# Mutating a minibinder against a cupin domain-containing protein

The target is a cupin domain-containing protein from Actinomycetota, and the sequence used here may be one domain of it. All structures and binding outcomes below were predicted computationally, and none was measured.

Target sequence: MEFDHLDDSAGELPDEHPEHFQGDARIQRLPDPFPEGPPVFAVHFAAGGRSRPHTHRYGQLLVVTAGRGLVGDEGGRREVGPGDVIAAGPGEWHWHGATPDSPLTHVTVQPGGPDPIDGDVDERDWAEDYE

Starting binder, 82 residues: MSEEFRREAMEELERRYNEYASKVKELGDEYLAFMFKILYLQLKFLIKMADDREFVKGQLDYILDYMERSVKRLTERIRRAQ

Folding the sequences together gives this model.
């Protein structure tokens, strides 16, 4: 039996693309109990931690397992919590992360390889949306 | 992608996922059940939203075959432990 625990101290700081995150984000590859499965990750954001705005060629699905977070797109933002499922469509610009006063953990699947993260929040101060 | 392809892919996903998820629930492996649900949601999302038929078909085959193999290996693991 393979076992791991979803723990905000688990995982590694993003070493390949640290510029895709703001604040404290840790990426935990969830154990694969059987070989050759698709990679599944838990991402643990400390309070105030978040992704930079980005897109994925095939979209992105996030399942929130703990904490409180915010997700946003060009149309606005929404608070999310455990049990929420967030789906950003292919090529849809979006961002997500923890609220300023709570950590957030979500689970995601990486379909078939890395997609480039697009977007730069320099021209949009999305940190102010946390107030 | 045609609506006929999306409908047929969705029907295959629901049929095979329900079979595999039922078996994992019967065998009592909550972690594998959670992983299968995440993968099911991913495939459902791709079928509904992606516009690349070959990619969606490839992911459907890959992930459903992985689920099937995982159920077989879980079944064997439990049988040997008894």
């Amino acid at each position: 039996m393979e076992f791991d625990h979803l723990d905000d101290s688990a995982g590694e700081l993003p070493d390949e693309h640290p510029e895709h995150f703001q604040g404290d984000a840790r990426i935990q590859r969830l154990p694969d109990p059987f070989p050759e499965g698709p990679p599944v990750f838990a991402v643990h954001f400390a309070a105030g931690g978040r992704s930079r705005p980005h897109t994925h060629r095939y979209g992105q699905l996030l399942v929130v397992t703990a904490g409180r977070g915010l997700v946003g797109d060009e149309g606005g933002r929404r608070e999310v919590g455990p049990g929420d499922v967030i789906a950003a469509g292919p090529g849809e610009w979006h961002w997500h992360g923890a609220t300023p006063d709570s950590p957030l953990t979500h689970v995601t699947v990486q379909p078939g390889g890395p997609d480039p993260i697009d977007g730069d929040v320099d021209e949009r101060d999305w940190a102010e949306d946390y107030e | 992608m045609s609506e006929e392809f999306r409908r047929e892919a969705m029907e295959e996903l629901e049929r095979r996922y329900n079979e595999y998820a039922s078996k994992v629930k019967e065998l009592g492996d909550e972690y594998l059940a959670f992983m299968f649900k995440i993968l099911y949601l991913q495939l459902k999302f791709l079928i509904k939203m992606a516009d690349d038929r070959e990619f969606v078909k490839g992911q459907l085959d890959y992930i459903l075959d992985y689920m099937e193999r995982s159920v077989k290996r879980l079944t064997e693991r439990i049988r040997r432990a008894q």

The target's site combined a nonpolar strand surface (L61, V63, V85, A87, A88, V107) with several loops, notably L30 to V40, R57 to G59 and V109 to P111. The binder's second helix lay across the strands, while its third ran along the loop carrying target F34 and P38. Each mutant was built from and compared with the working design, the best one up to that point.

## F36Y/F45M

F36Y/F45M was predicted to impair binding. Binder position 36 made no lasting contact with either side chain. Binder F45, on the second helix, had covered target G59, L61 and A87 to G89, whereas methionine only grazed that patch. Losing the broad ring was a plausible cause, though the pair did not isolate it.

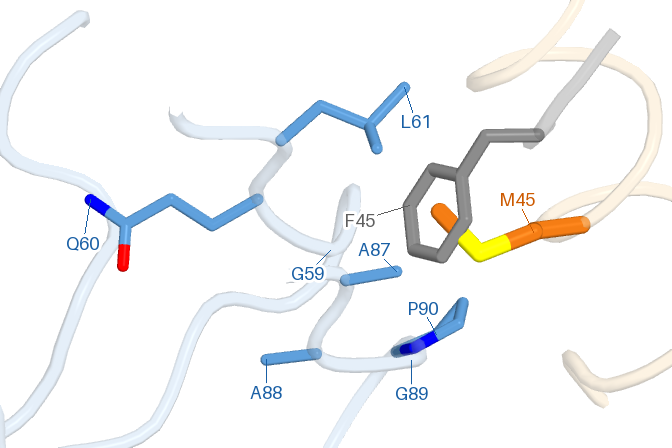
F45M beside target G59, L61, A87 and G89, with the old side chain gray, the new one orange and target residues blue. Each close-up shows one of several predicted models, with close polar atoms joined by dashes; the text follows the consensus of the predictions, so the two can differ.

## F45V/R73P

Against the target, F45V/R73P made for a far worse predicted binder, with no reliable placement. Valine was probably too short for the patch under binder F45. Proline removed an arginine that had rested against target F34, and it may also have distorted the third helix.

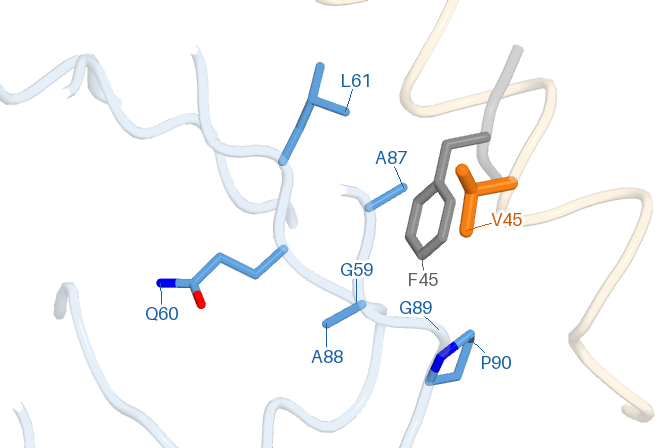
F45V with target G59, L61, A87 and G89.

## F45M

Given F45M alone, the model expected diminished binding. Methionine again just brushed the patch around target L61 and A87, and binder I38 traded target V63 and V107 for L61 and V109. In this background, a flexible chain apparently sat less securely than the flat ring.

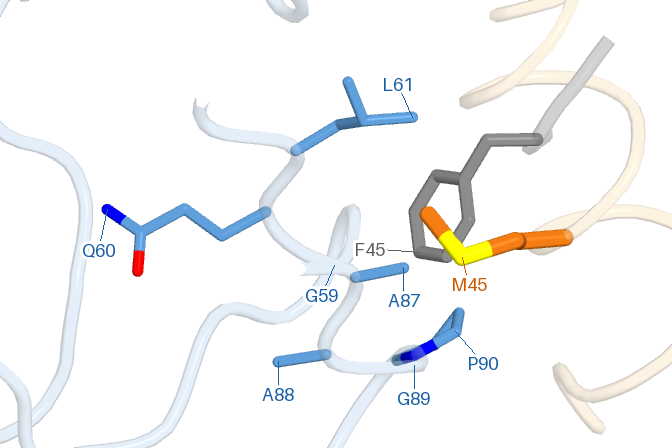
F45M with target Q60, L61, A87 and A88.

## Q42L/Y66Q

Where Q42L/Y66Q was made, predicted affinity fell sharply and the complex became uncertain. Binder Q42 had touched target V109. Binder Y66, on the third helix, had hydrogen-bonded to target D32 and lain against F34 and E36 to P38. Glutamine lacked the ring for that role, but Q42L may also have contributed.

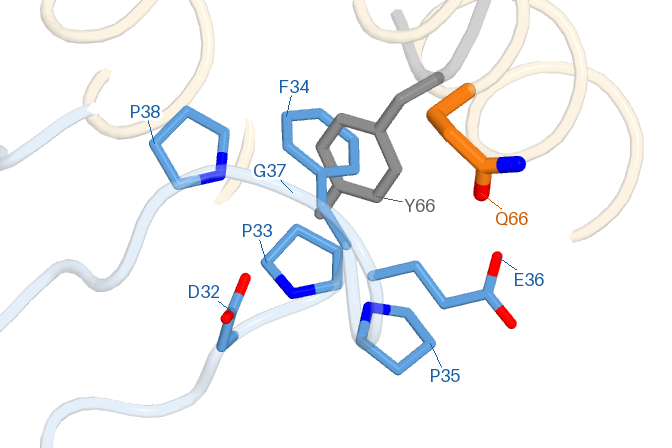
Y66Q with the target loop from D32 to P38.

## Q42Y

Q42Y was worth a look because it improved predicted binding. On the binder's second helix, glutamine had reached only target V109, while tyrosine met both V109 and P111. Aromatic rings pack well against proline, which probably explained the gain. This mutant became the working design.

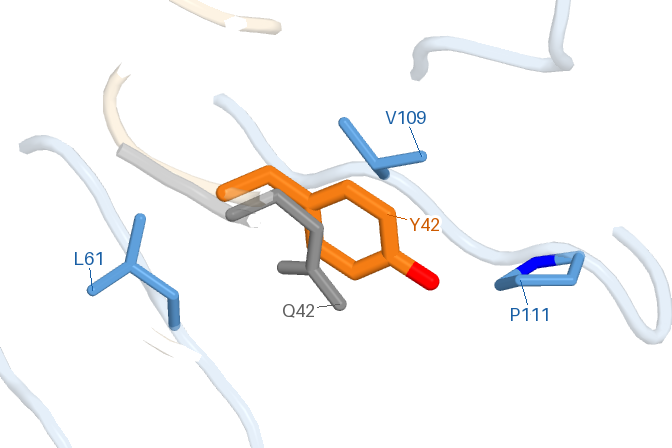
Q42Y with target L61, V109 and P111.

## F34W/M49L

F34W/M49L made for a far poorer binder in the prediction, which could not settle on a complex. Both binder residues had sat at the margin of the interface, F34 skimming target L30 and V107, and M49 skimming target G89 and P90. Such light contacts did not explain so large a loss.

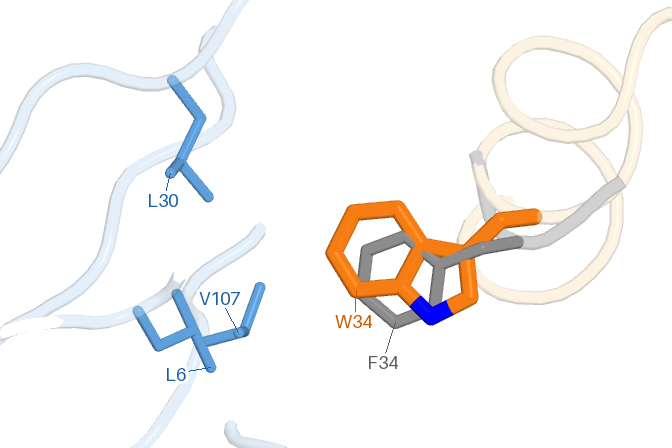
Binder F34W with target L6, L30 and V107.

## F34A

Given binder F34A, the model expected greatly diminished binding and found no dependable arrangement. Alanine removed a ring that had only brushed target L30 and V107. Since both a smaller and a larger replacement had fared badly, phenylalanine may have supplied a close fit that supported the second helix, though tryptophan was never tested alone.

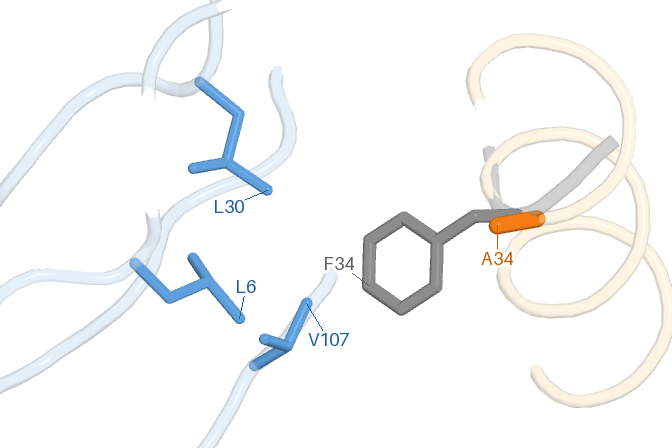
Binder F34A, laid onto the earlier design's pose, with target L6, L30 and V107.

## Q59A/R77M

Where Q59A/R77M was made, modelled affinity dropped steeply and the binder's position became unclear. On the third helix, binder Q59 had grazed target P111, and binder R77 had no persistent contact in this working design. The contacts offered no explanation.

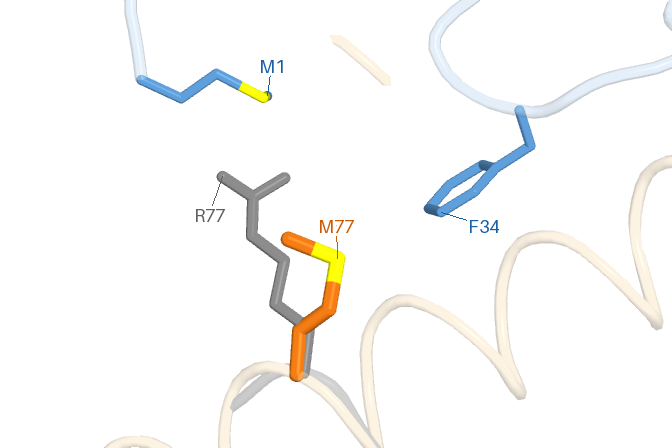
R77M, laid onto the earlier design's pose, with target M1 and F34.

## Y31F

Y31F merited attention because it severely impaired predicted binding, leaving no trustworthy complex. Binder Y31, early in the second helix, had nestled against target F3, P31 and P33 and hydrogen-bonded to the P31 backbone. Phenylalanine kept the ring and lacked only the hydroxyl, suggesting that this bond helped locate the binder.

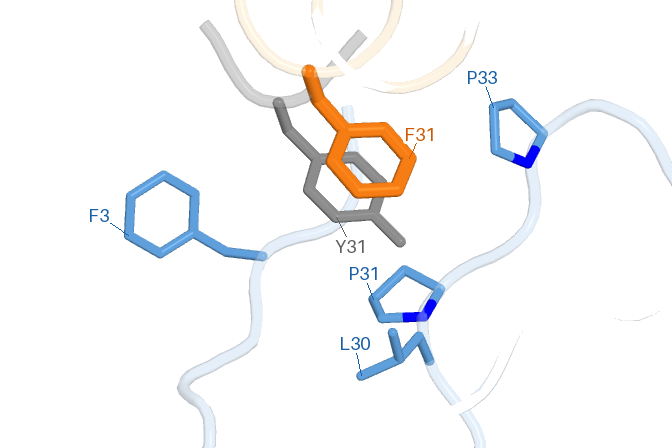
Y31F with target F3, L30, P31 and P33.

## Y66F

Against the target, Y66F made for a much weaker predicted binder, which could not be placed reliably. The mutation removed the hydroxyl through which binder Y66 had bonded to target D32. A ring alone seemed insufficient beside this loop, with its acidic side chains and exposed backbone.

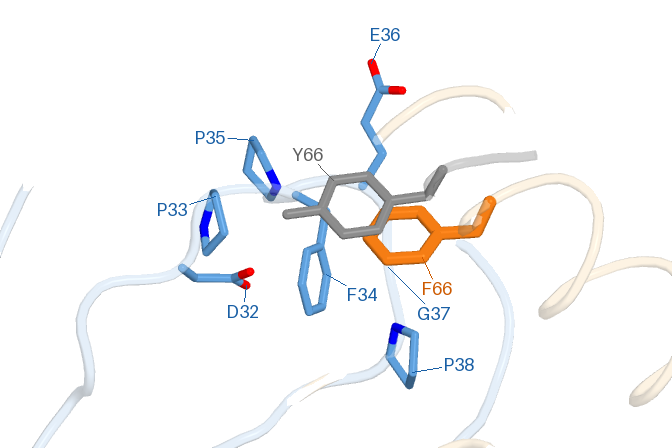
Y66F with the target loop from D32 to P38.

## F45M/Q59E

Given F45M/Q59E, the model expected improved binding. Binder M45 now sat firmly against target G59, Q60, L61 and A87. Nearby, binder L41 gained target L61, and binder M49 gained A87 and G89. Binder E59 had no lasting contact, whereas glutamine had grazed target P111.

Methionine may have let its neighbors settle closer, but it had hurt in the starting design. The difference could have come from Y42, E59 or both, so a mutation's value appeared to depend on its background. The working design now carried Q42Y/F45M/Q59E.

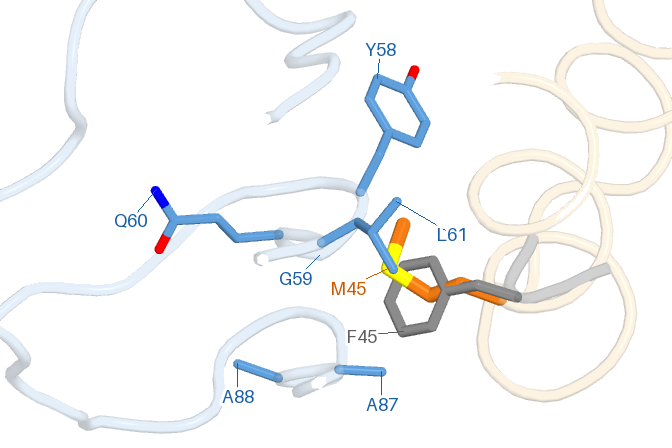
F45M with target G59, Q60, L61 and A87.

## M49L

Where M49L was made, predicted affinity was roughly preserved. Leucine touched target A87 and G89 just as methionine had, so either nonpolar side chain seemed adequate. That pointed toward F34W as the trouble in the earlier pair, although the background had since changed. The working design kept M49.

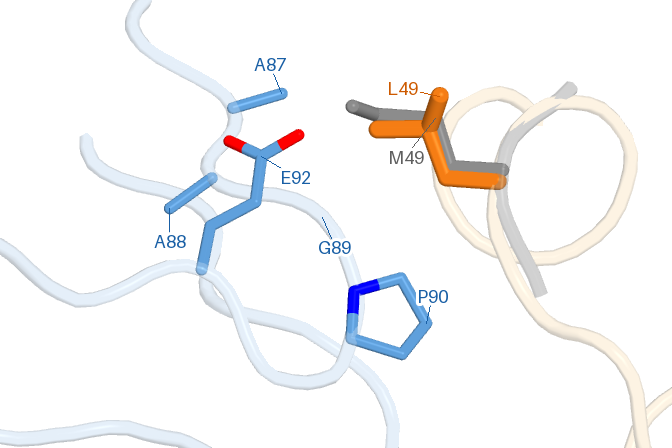
M49L with target A87, G89 and P90.

## Y31M

Y31M was instructive because it greatly impaired predicted binding, and no reliable complex emerged. Methionine offered neither the ring that had lain against target P31 and P33 nor the hydroxyl that had bonded to the P31 backbone. As with Y31F, nonpolar bulk appeared not to be enough.

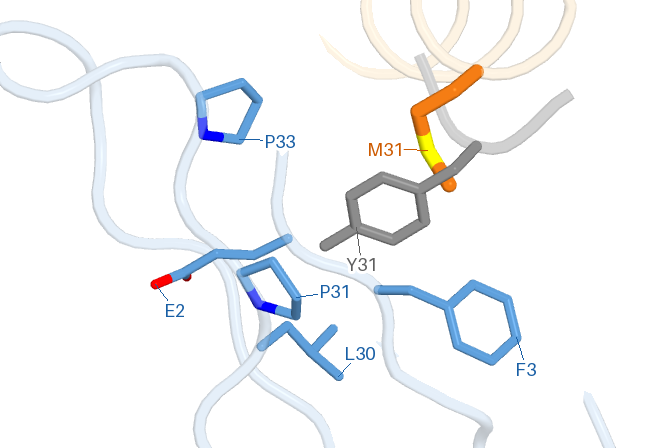
Y31M with target F3, P31 and P33.

## M45W/F55Y

M45W/F55Y made for a far worse binder in the model. Binder W45 kept methionine's contacts and added target Y58, but binder L41 lost target L61, and M49 lost A87 and G89. On the third helix, binder Y55 still touched target Y58 and exchanged P111 for G112, bonding to its backbone. The bulky tryptophan may have propped its neighbors away, though neither mutation was tested separately.

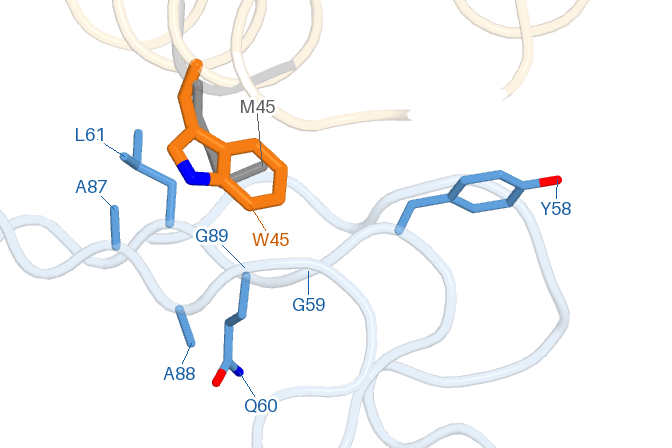
M45W with target Y58, G59, L61 and A87.

## Y31I

Given Y31I, the model expected much weaker binding and could not position the binder with confidence. Short, branched isoleucine had no way to reproduce the hydrogen bond to target P31, a shortcoming it shared with phenylalanine and methionine.

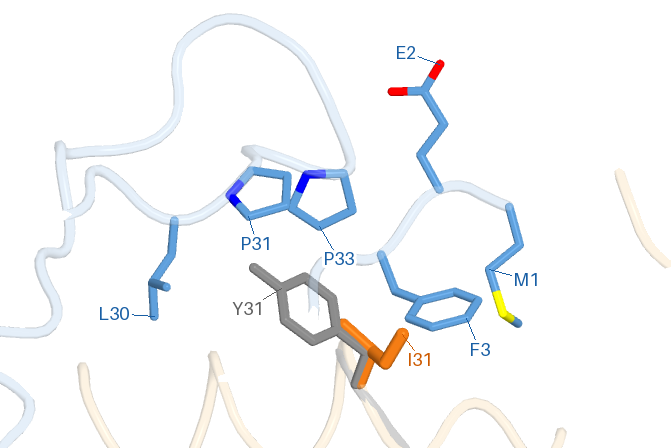
Y31I, laid onto the earlier design's pose, with target F3, P31 and P33.

## M49Q/Y62K

Where M49Q/Y62K was made, computed affinity fell a long way. Polar Q49 only skimmed the target patch around A87 and G89 where methionine had rested. Binder Y62, on the third helix, had lain against target P38 and bonded to the backbones of E36 and G37. Lysine kept the E36 bond and reached target F34, but lost G37 and P38. Either loss could have mattered.

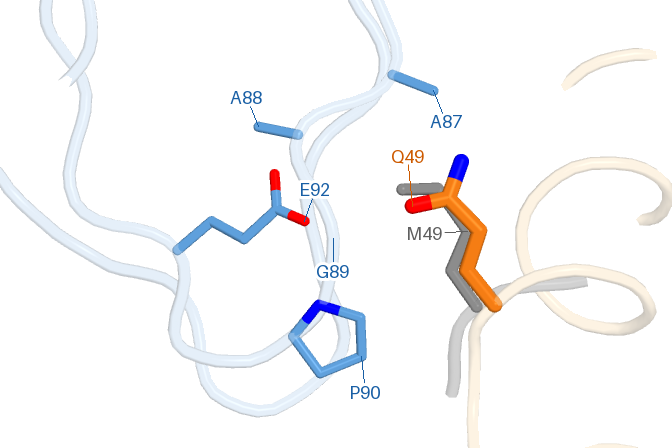
M49Q with target A87, G89, P90 and E92.

## D29S/Y66W

D29S/Y66W was worth examining because it left predicted binding about the same. Binder position 29, in a loop, had no stable contact before or after. Binder W66 gave up target D32, F34 and E36, but stayed against G37 and P38 and bonded to the P35 backbone. Unlike phenylalanine or glutamine, tryptophan combined a ring with a hydrogen-bond donor, which may explain the tolerance. Neither mutation was carried forward.

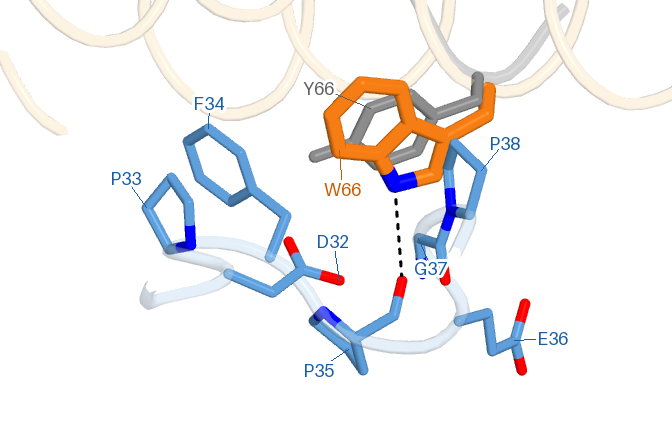
Y66W with target D32, P35, G37 and P38.

## S70A

Against the target, S70A made for an essentially unchanged predicted binder. Serine and alanine both touched target F34 from the third helix, suggesting that the hydroxyl added little. The working design kept S70.

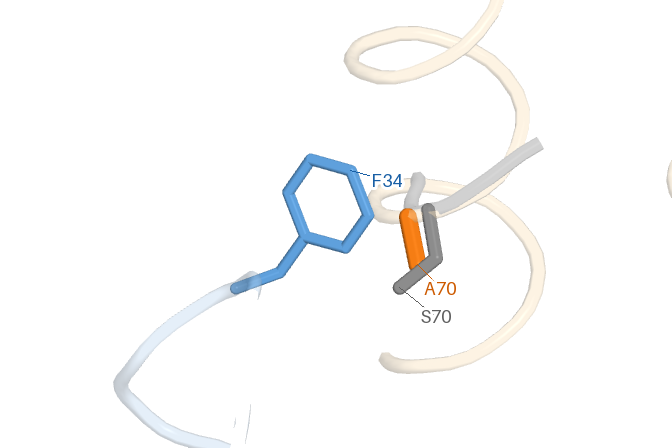
S70A with target F34.

## Y31M/R77L

Given Y31M/R77L, the model expected sharply diminished binding, with no dependable complex. Binder Y31 lost its means of bonding to target P31, and leucine replaced an arginine that touched target F34 in this working design. Y31M alone had already caused a large loss, so little could be learned about R77L.

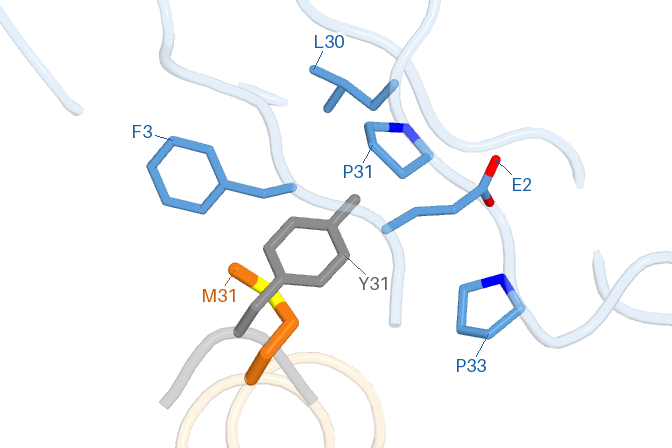
Y31M with target F3, P31 and P33.

## The final design

The best design overall carried Q42Y/F45M/Q59E and was predicted to bind far better than the start, with a confidently modelled interface. Its contacts also included binder L41 against target V85 and a salt bridge from binder R69 to target E36.

Final sequence: MSEEFRREAMEELERRYNEYASKVKELGDEYLAFMFKILYLYLKMLIKMADDREFVKGELDYILDYMERSVKRLTERIRRAQ

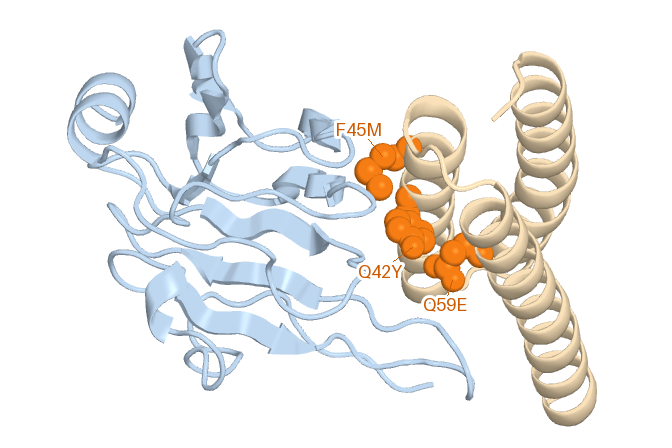
The final complex, with the target pale blue, the binder pale orange and side chains that differ from the start as orange spheres.

## What this target wants from a binder

Along the target's P31 to P38 loop, the predictions favored aromatic side chains that also donate hydrogen bonds. Binder position 31 needed tyrosine among the residues tried, while position 66 took tyrosine or, alongside D29S, tryptophan. Binder Y62 made similar contacts, though it was never changed alone.

Across the strands and adjoining loops, they favored well-fitted nonpolar surface: tyrosine at binder position 42 against target V109 and P111, methionine or leucine at 49, and methionine at 45 when Y42 and E59 accompanied it. Binder F34 was best retained despite its light contacts, and position 70 accepted serine or alanine.

The predictions argued against purely nonpolar replacements at binder positions 31 and 66, and against shrinking binder F34. Valine or tryptophan at 45, glutamine at 49, lysine at 62 and proline at 73 also called for caution, although each appeared only in a double mutant.